Reading a minibinder interface on mercuric reductase

A cysteine sits among the strands that form this site on bacterial mercuric reductase, the enzyme that reduces mercuric ions to elemental mercury. Around it lie hydrophobic side chains and several charged ones. The effects described here, like the structures, come from computation and not from experiment.

Target: MRCPHLQSSCSVINVNKLYYARRTALAIVFSDPNIAMVGRRFSAIPESEAVIGEADFERQGRALAAGTNRGTLRIYGDKESGLLLGAEMCAPEGEHLAHLLALAVHQRLSVRDLLGMPFYHPVIEEGLRTALRDLAKQLPGKAISDLATCEGFGNSALD

Starting minibinder: MDDDDFVLYRLRIDPDLDPEDKKRKAMRDLKKILRYVGDLSPEMFETAQRMYEERIISQDFSGDIVFIIAEYSPDDVRETPKPDD

Structure prediction before any mutation:
Amino acid sequence: MRCPHLQSSCSVINVNKLYYARRTALAIVFSDPNIAMVGRRFSAIPESEAVIGEADFERQGRALAAGTNRGTLRIYGDKESGLLLGAEMCAPEGEHLAHLLALAVHQRLSVRDLLGMPFYHPVIEEGLRTALRDLAKQLPGKAISDLATCEGFGNSALD
Amino acid sequence: MDDDDFVLYRLRIDPDLDPEDKKRKAMRDLKKILRYVGDLSPEMFETAQRMYEERIISQDFSGDIVFIIAEYSPDDVRETPKPDD
Repeated sequence: MRCPHLQSSCSVINVNKLYYARRTALAIVFSDPNIAMVGRRFSAIPESEAVIGEADFERQGRALAAGTNRGTLRIYGDKESGLLLGAEMCAPEGEHLAHLLALAVHQRLSVRDLLGMPFYHPVIEEGLRTALRDLAKQLPGKAISDLATCEGFGNSALD
Repeated sequence: MDDDDFVLYRLRIDPDLDPEDKKRKAMRDLKKILRYVGDLSPEMFETAQRMYEERIISQDFSGDIVFIIAEYSPDDVRETPKPDD
């Protein structure tokens, strides 16, 4: 039985230009700290299109308590929409952070969507929240209210 | 590598090498692995090198296994055209 992760493909121009299916890239080096890459690569992101959020684990609470407080996390978000584009890290528990972020990229979540997650204390994911907050402060505007996401106030045209 | 769709790497440090040679070999092997993983930013590449070097100094390093999902190749763009609806 072949692992499907290495057989992803997309349609090409002729008959194939109409449809694309892409798997979210995920690469992990199982070192201590883990090294991981998720989604779009640093070299493939024009500086004009994205902002970067960062976190350093040196003073991160759970990492300190575990004696693993080394490394950094960098996440990439679209400047206009805040869509999560990708991430790179050398971080404690990086394999798990990377899988969470790979799912988020696959589901086309925004940085602000991720900030709506529960962040327990003390966990490594609080370092992810630090990077998400660092990115979000560089995005235009404030979080959109729940009314804006609900679209219309029950207008029949949209129901 | 068998019929599975993953890549395994194992880094192993020869215990008989002197410390300087252990460090040199480990850094060379790490660079090979990081190039296979993809385009880390220069800052992240340097962070990874520093962390790995500190690991080798401890002499607890036994090797790493890398699983790589290759998704971003121009030649991997394949999918059947969707049927209408």

Initially, the binder's second helix lays M44, T47 and M51 against target C90, and its first helix meets target V29 and M37. Between them, loop residue S41 hydrogen-bonds to target E88. This design is our first lead.

S41Y, E79N and K82V on the binder: predicted binding goes down. S41 rested against target F42 and bonded to E88, while the other two positions had no steady contact. The variant cannot be placed reliably, and one possible reason is that tyrosine crowds the serine's niche.

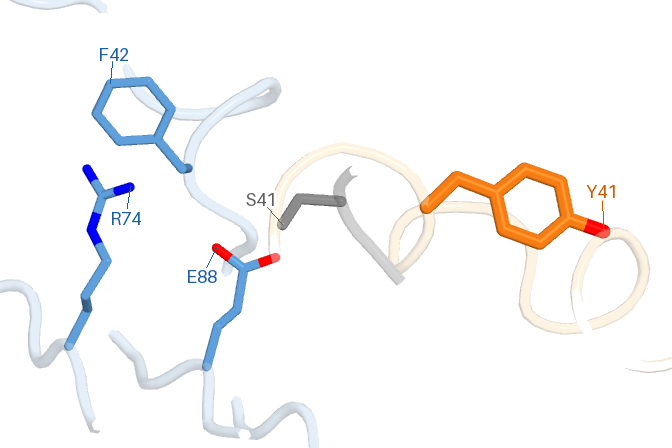
S41Y near target F42, R74 and E88, with the old side chain gray, the new one orange and target residues blue. In every panel, a dashed line is a polar contact in that particular model; the description keeps to bonds found in a majority of the models.

The variant with S41F, D76N and T80I shows a predicted loss in affinity. Again the placement is uncertain, and again only position 41 had touched the target. Phenylalanine adds bulk and has no hydroxyl to offer target E88, so I suspect this substitution.

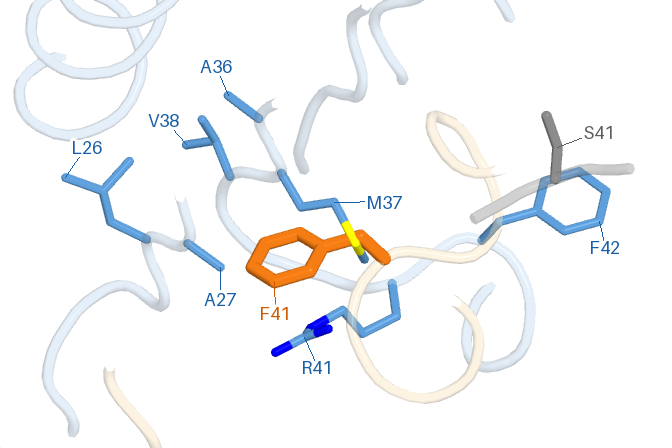
S41F overlaid on the earlier pose, with target M37, R41 and F42.

For A70P, predicted binding is essentially unaffected. The loop alanine had no steady contact, and proline only grazes target L26. The pose shifts, exchanging a few contacts elsewhere, and we keep the starting design.

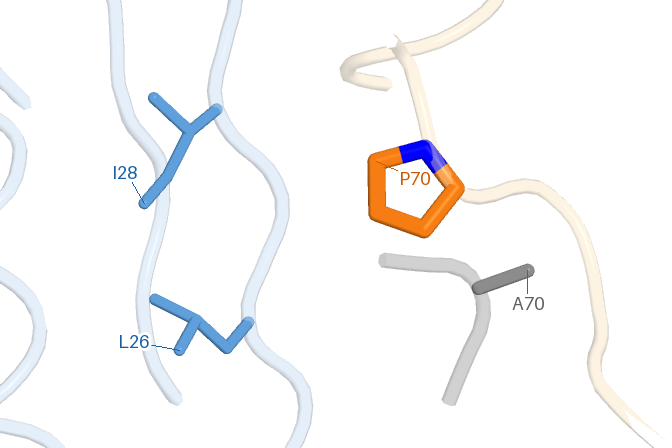
A70P near target L26 and I28, with the old binder overlaid on the new pose.

G38M, G63F, A70P and P74E together send predicted binding sharply up. In the first helix, G38 only skimmed target M37 and R41, whereas methionine spreads over target A27, I28, V29, I35, A36 and M37. F63 and P70 make glancing contacts, and E74 makes none. As the pose shifts, binder D39 gains hydrogen bonds to the backbone of target F42 and S43. A flexible nonpolar chain covering a hydrophobic patch is the likeliest explanation, though it is not tested alone. All four substitutions enter the current lead.

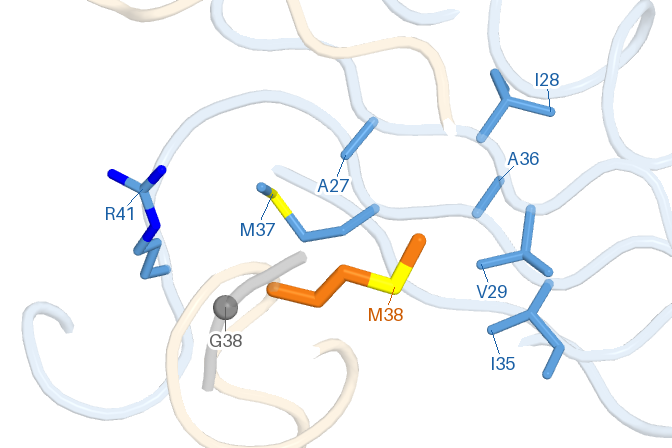
G38M with target A27, I28, V29, I35, A36 and M37.

Y52H brings no real change in predicted affinity. The second-helix tyrosine leaned on target S31; histidine hydrogen-bonds to S31 and the P33 backbone, and also touches D32 and I35. However, the shifted binder loses backbone bonds to target F30 and F42, perhaps cancelling the gain. Y52 stays.

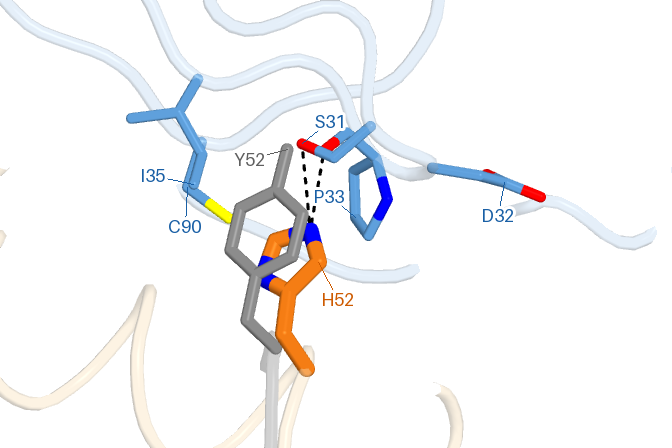
Y52H near target S31, D32, P33 and I35, with the old binder overlaid on the new pose.

A48S improves predicted binding. Alanine in the second helix touched target I35, and serine reaches C90 as well, while binder F63 settles against target V29. No new hydrogen bond appears, so the benefit may be a closer fit from a slightly larger side chain. S48 joins the current lead.

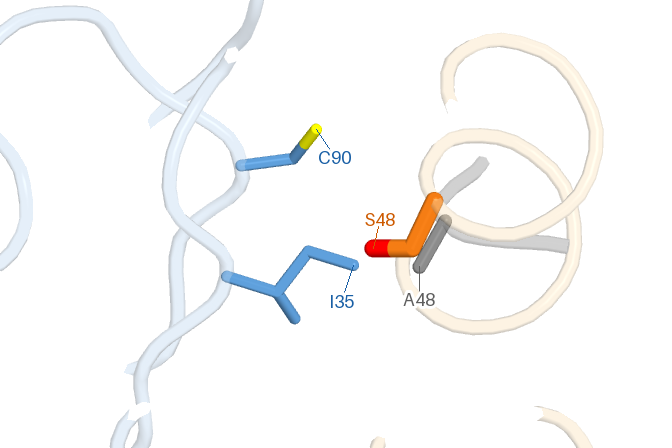
A48S with target I35 and C90.

With S48W, predicted binding falls. Tryptophan keeps target I35 but loses C90, and despite some new contacts elsewhere, binder D39 loses its backbone bond to target F42 and binder L40 leaves target E88. The indole is probably too large for this spot, and serine stays.

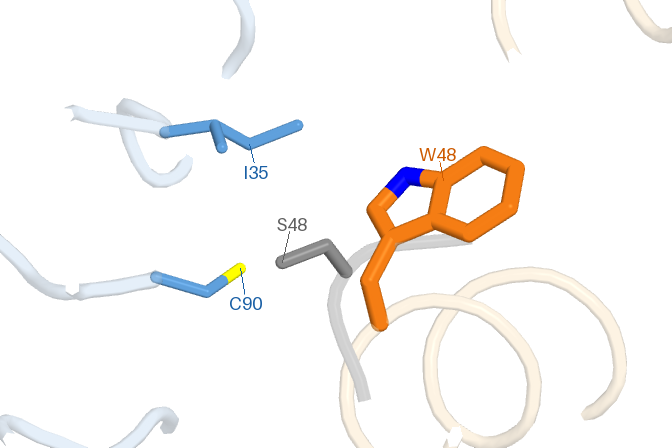
S48W with target I35 and C90.

The D64T variant has about the same predicted affinity as the current lead. This strand aspartate touched target F30 and shared a backbone hydrogen bond with it. Threonine touches both V29 and F30, but that bond goes, as does binder F63's contact with target V29. It looks like an even trade, and D64 remains.

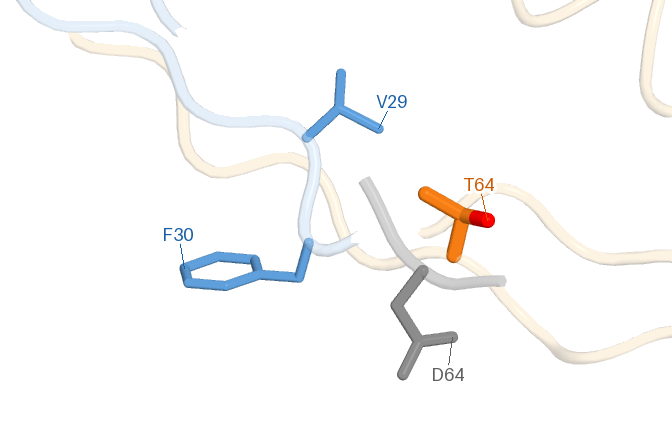
D64T with target V29 and F30.

Taken together, E54D, R55Q, V77I and P81Y leave predicted binding about level. The shorter D54 loses a salt bridge to target R70. Q55 gives up the salt bridge to target D32 but touches S31, bonds to the D32 backbone and removes a positive charge from beside R70. Positions 77 and 81 stay clear of the target. The two salt bridges seem dispensable in this combination, which is not carried forward.

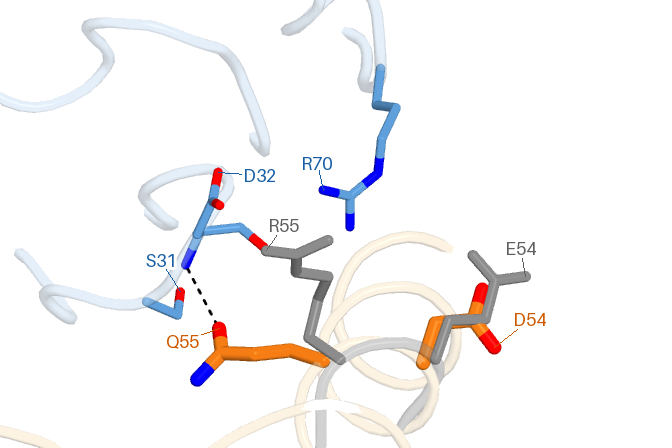
R55Q and E54D with target S31, D32 and R70.

L30F, L34V, L40M and I68E on the binder: predicted binding is down. F30 now leans on target I35, which V34 still touches, and M40 adds target I35, A36 and M37 to leucine's contact with E88. E68 keeps its backbone bond to target L26 but swaps the nonpolar contact there for a salt bridge to R23. The pose shifts and binder Y52 leaves target S31. These contacts do not readily explain the loss, and the current lead stands.

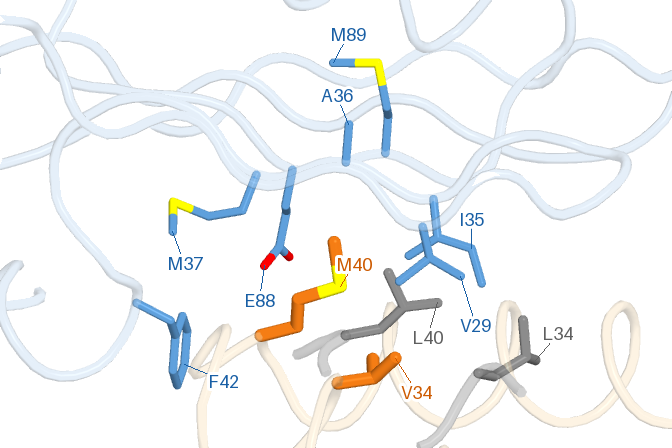
L40M and L34V with target I35, A36, M37 and E88.

D2P gives no appreciable change in predicted affinity. Neither residue at this N-terminal position has a steady target contact, and although the pose shifts, the current lead is kept.

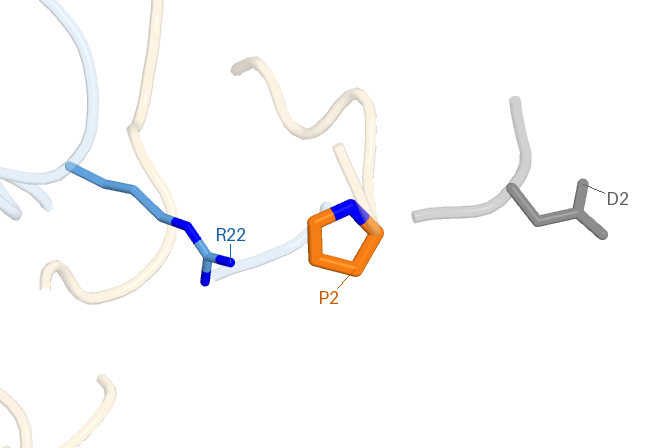
D2P and target R22, with the old binder overlaid on the new pose.

Combining D2P, I65F and Y72L improves predicted binding. I65, in the binder's second strand, only brushed the target, whereas phenylalanine lies against target A27, I28 and V29. Y72 skimmed target L18 and R22, and leucine now rests on Y20. In the shifted pose, binder E71 gains a backbone bond to target R23, and binder M38 cedes target I28 and V29. Since D2P alone was neutral and P2 still makes no contact, the better nonpolar fit at 65 or 72 probably accounts for the gain. All three are carried forward.

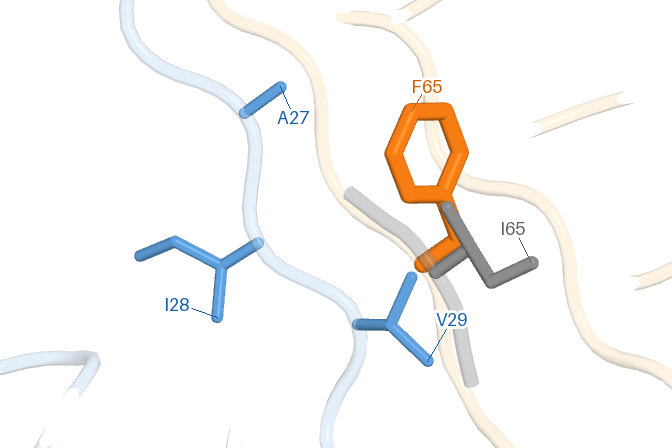
I65F with target A27, I28 and V29.

With D4G, P42S, V66F and E71T, predicted binding drops steeply. P42, in the binder's second helix, sat against target F42, and serine loses that contact. V66 touched target F30 and paired with the I28 backbone, but F66 merely grazes this stretch. T71 loses the backbone bond to target R23, and position 4 remains out of contact. Both strand pairing and packing appear to suffer, and the current lead is unchanged.

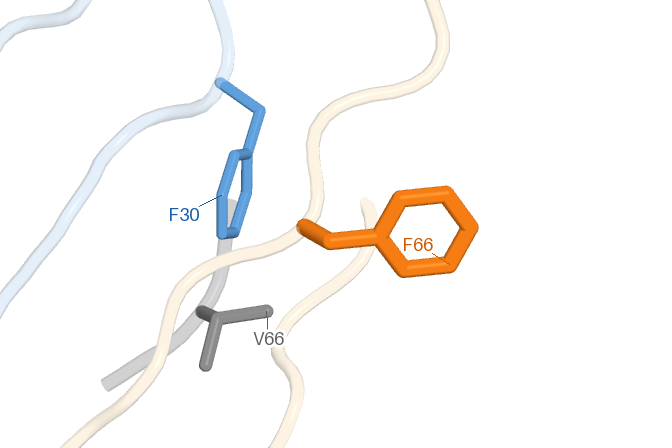
V66F near target F30, with the old binder overlaid on the new pose.

The variant carrying P42S, E71I and S73N shows a large predicted loss in affinity. Position 73 makes no contact either way, but the contacts with target F42 and R23 vanish again, this time with V66 retained. Proline's ring suits an aromatic neighbour and may also steady the helix, although positions 42 and 71 changed together both times and cannot be separated. We keep the current lead.

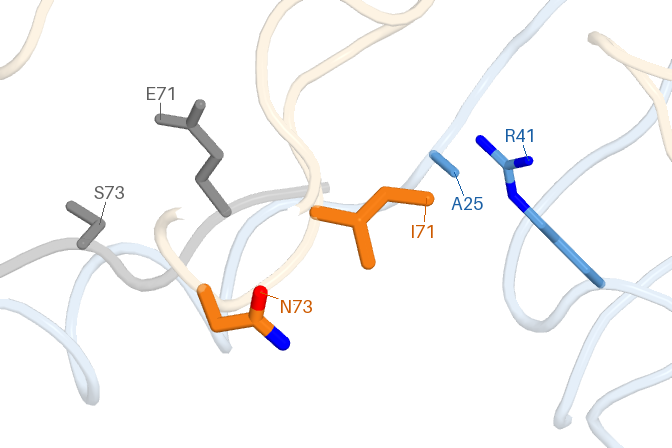
E71I and S73N with target A25 and R41, the old binder overlaid on the new pose.

For M38L, M44L and I68T, predicted binding is much poorer. Both leucines keep most of the methionines' partners, with L44 exchanging target L73 for T72. T68 trades nonpolar contact with target L26 for another hydrogen bond to its backbone. The pose shifts, and binder L30, D39 and L40 each lose an interaction. Branched leucine may fit less well than pliable methionine, or position 68 may need its hydrophobic side chain. None is retained.

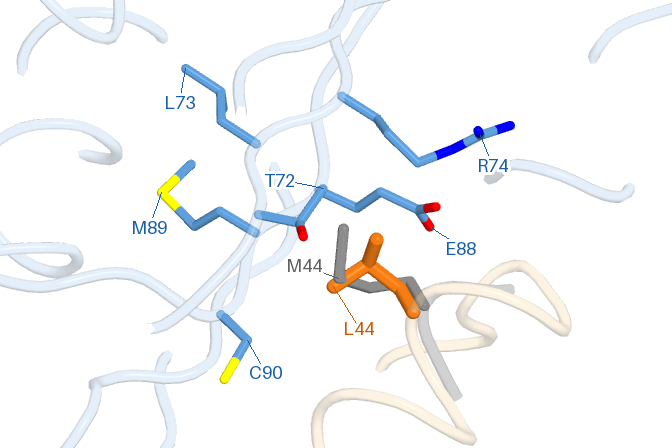
M44L with target T72, L73, R74, E88, M89 and C90.

S41Y, L72I and D76H on the binder: predicted binding is far down. S41 held target F42 and E88, L72 touched target Y20, and D76 had no steady partner. The variant has no dependable placement, like the other two with an aromatic residue at 41. That recurrence implicates position 41, though it never changes alone.

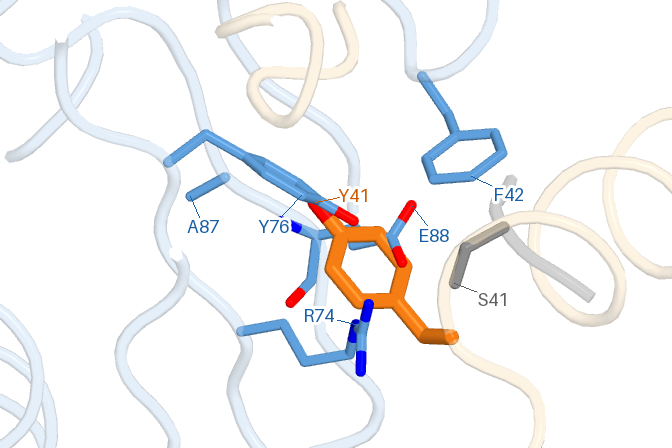
S41Y overlaid on the earlier pose, with target F42, R74 and E88.

The best design therefore carries D2P, G38M, A48S, G63F, I65F, A70P, Y72L and P74E. It is predicted to bind far better than the start, with a confidently modelled interface.

Final minibinder: MPDDDFVLYRLRIDPDLDPEDKKRKAMRDLKKILRYVMDLSPEMFETSQRMYEERIISQDFSFDFVFIIPELSEDDVRETPKPDD

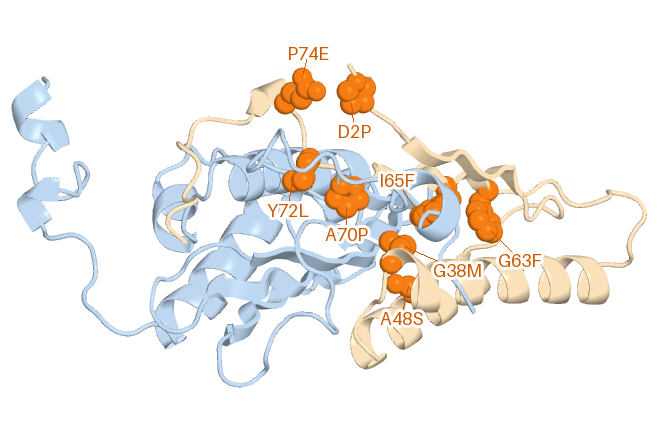
The final complex, with the target pale blue, the binder pale orange and side chains that differ from the start as orange spheres.

The predictions favor nonpolar cover for the target's A27, V29, I35 and M37, supplied chiefly by methionine at binder position 38 and phenylalanines at 63 and 65. They favor a binder strand pairing through 64, 66 and 68 with target F30, I28 and L26, with valine at 66 and isoleucine at 68, followed by E71 at target R23 and L72 on target Y20. Around target C90, the favored design keeps methionines at 44 and 51, with a small serine at 48. The connecting segment is best modelled with D39 bonded to target F42 and S43, S41 to target E88, and P42 against target F42.

The predictions argue against tryptophan at 48 and, from combined substitutions only, against aromatics at 41, polar residues at 68, and replacing P42 and E71 or the methionines at 38 and 44. Additional polar contacts at binder positions 52 and 68 bring no predicted gain in the variants tried.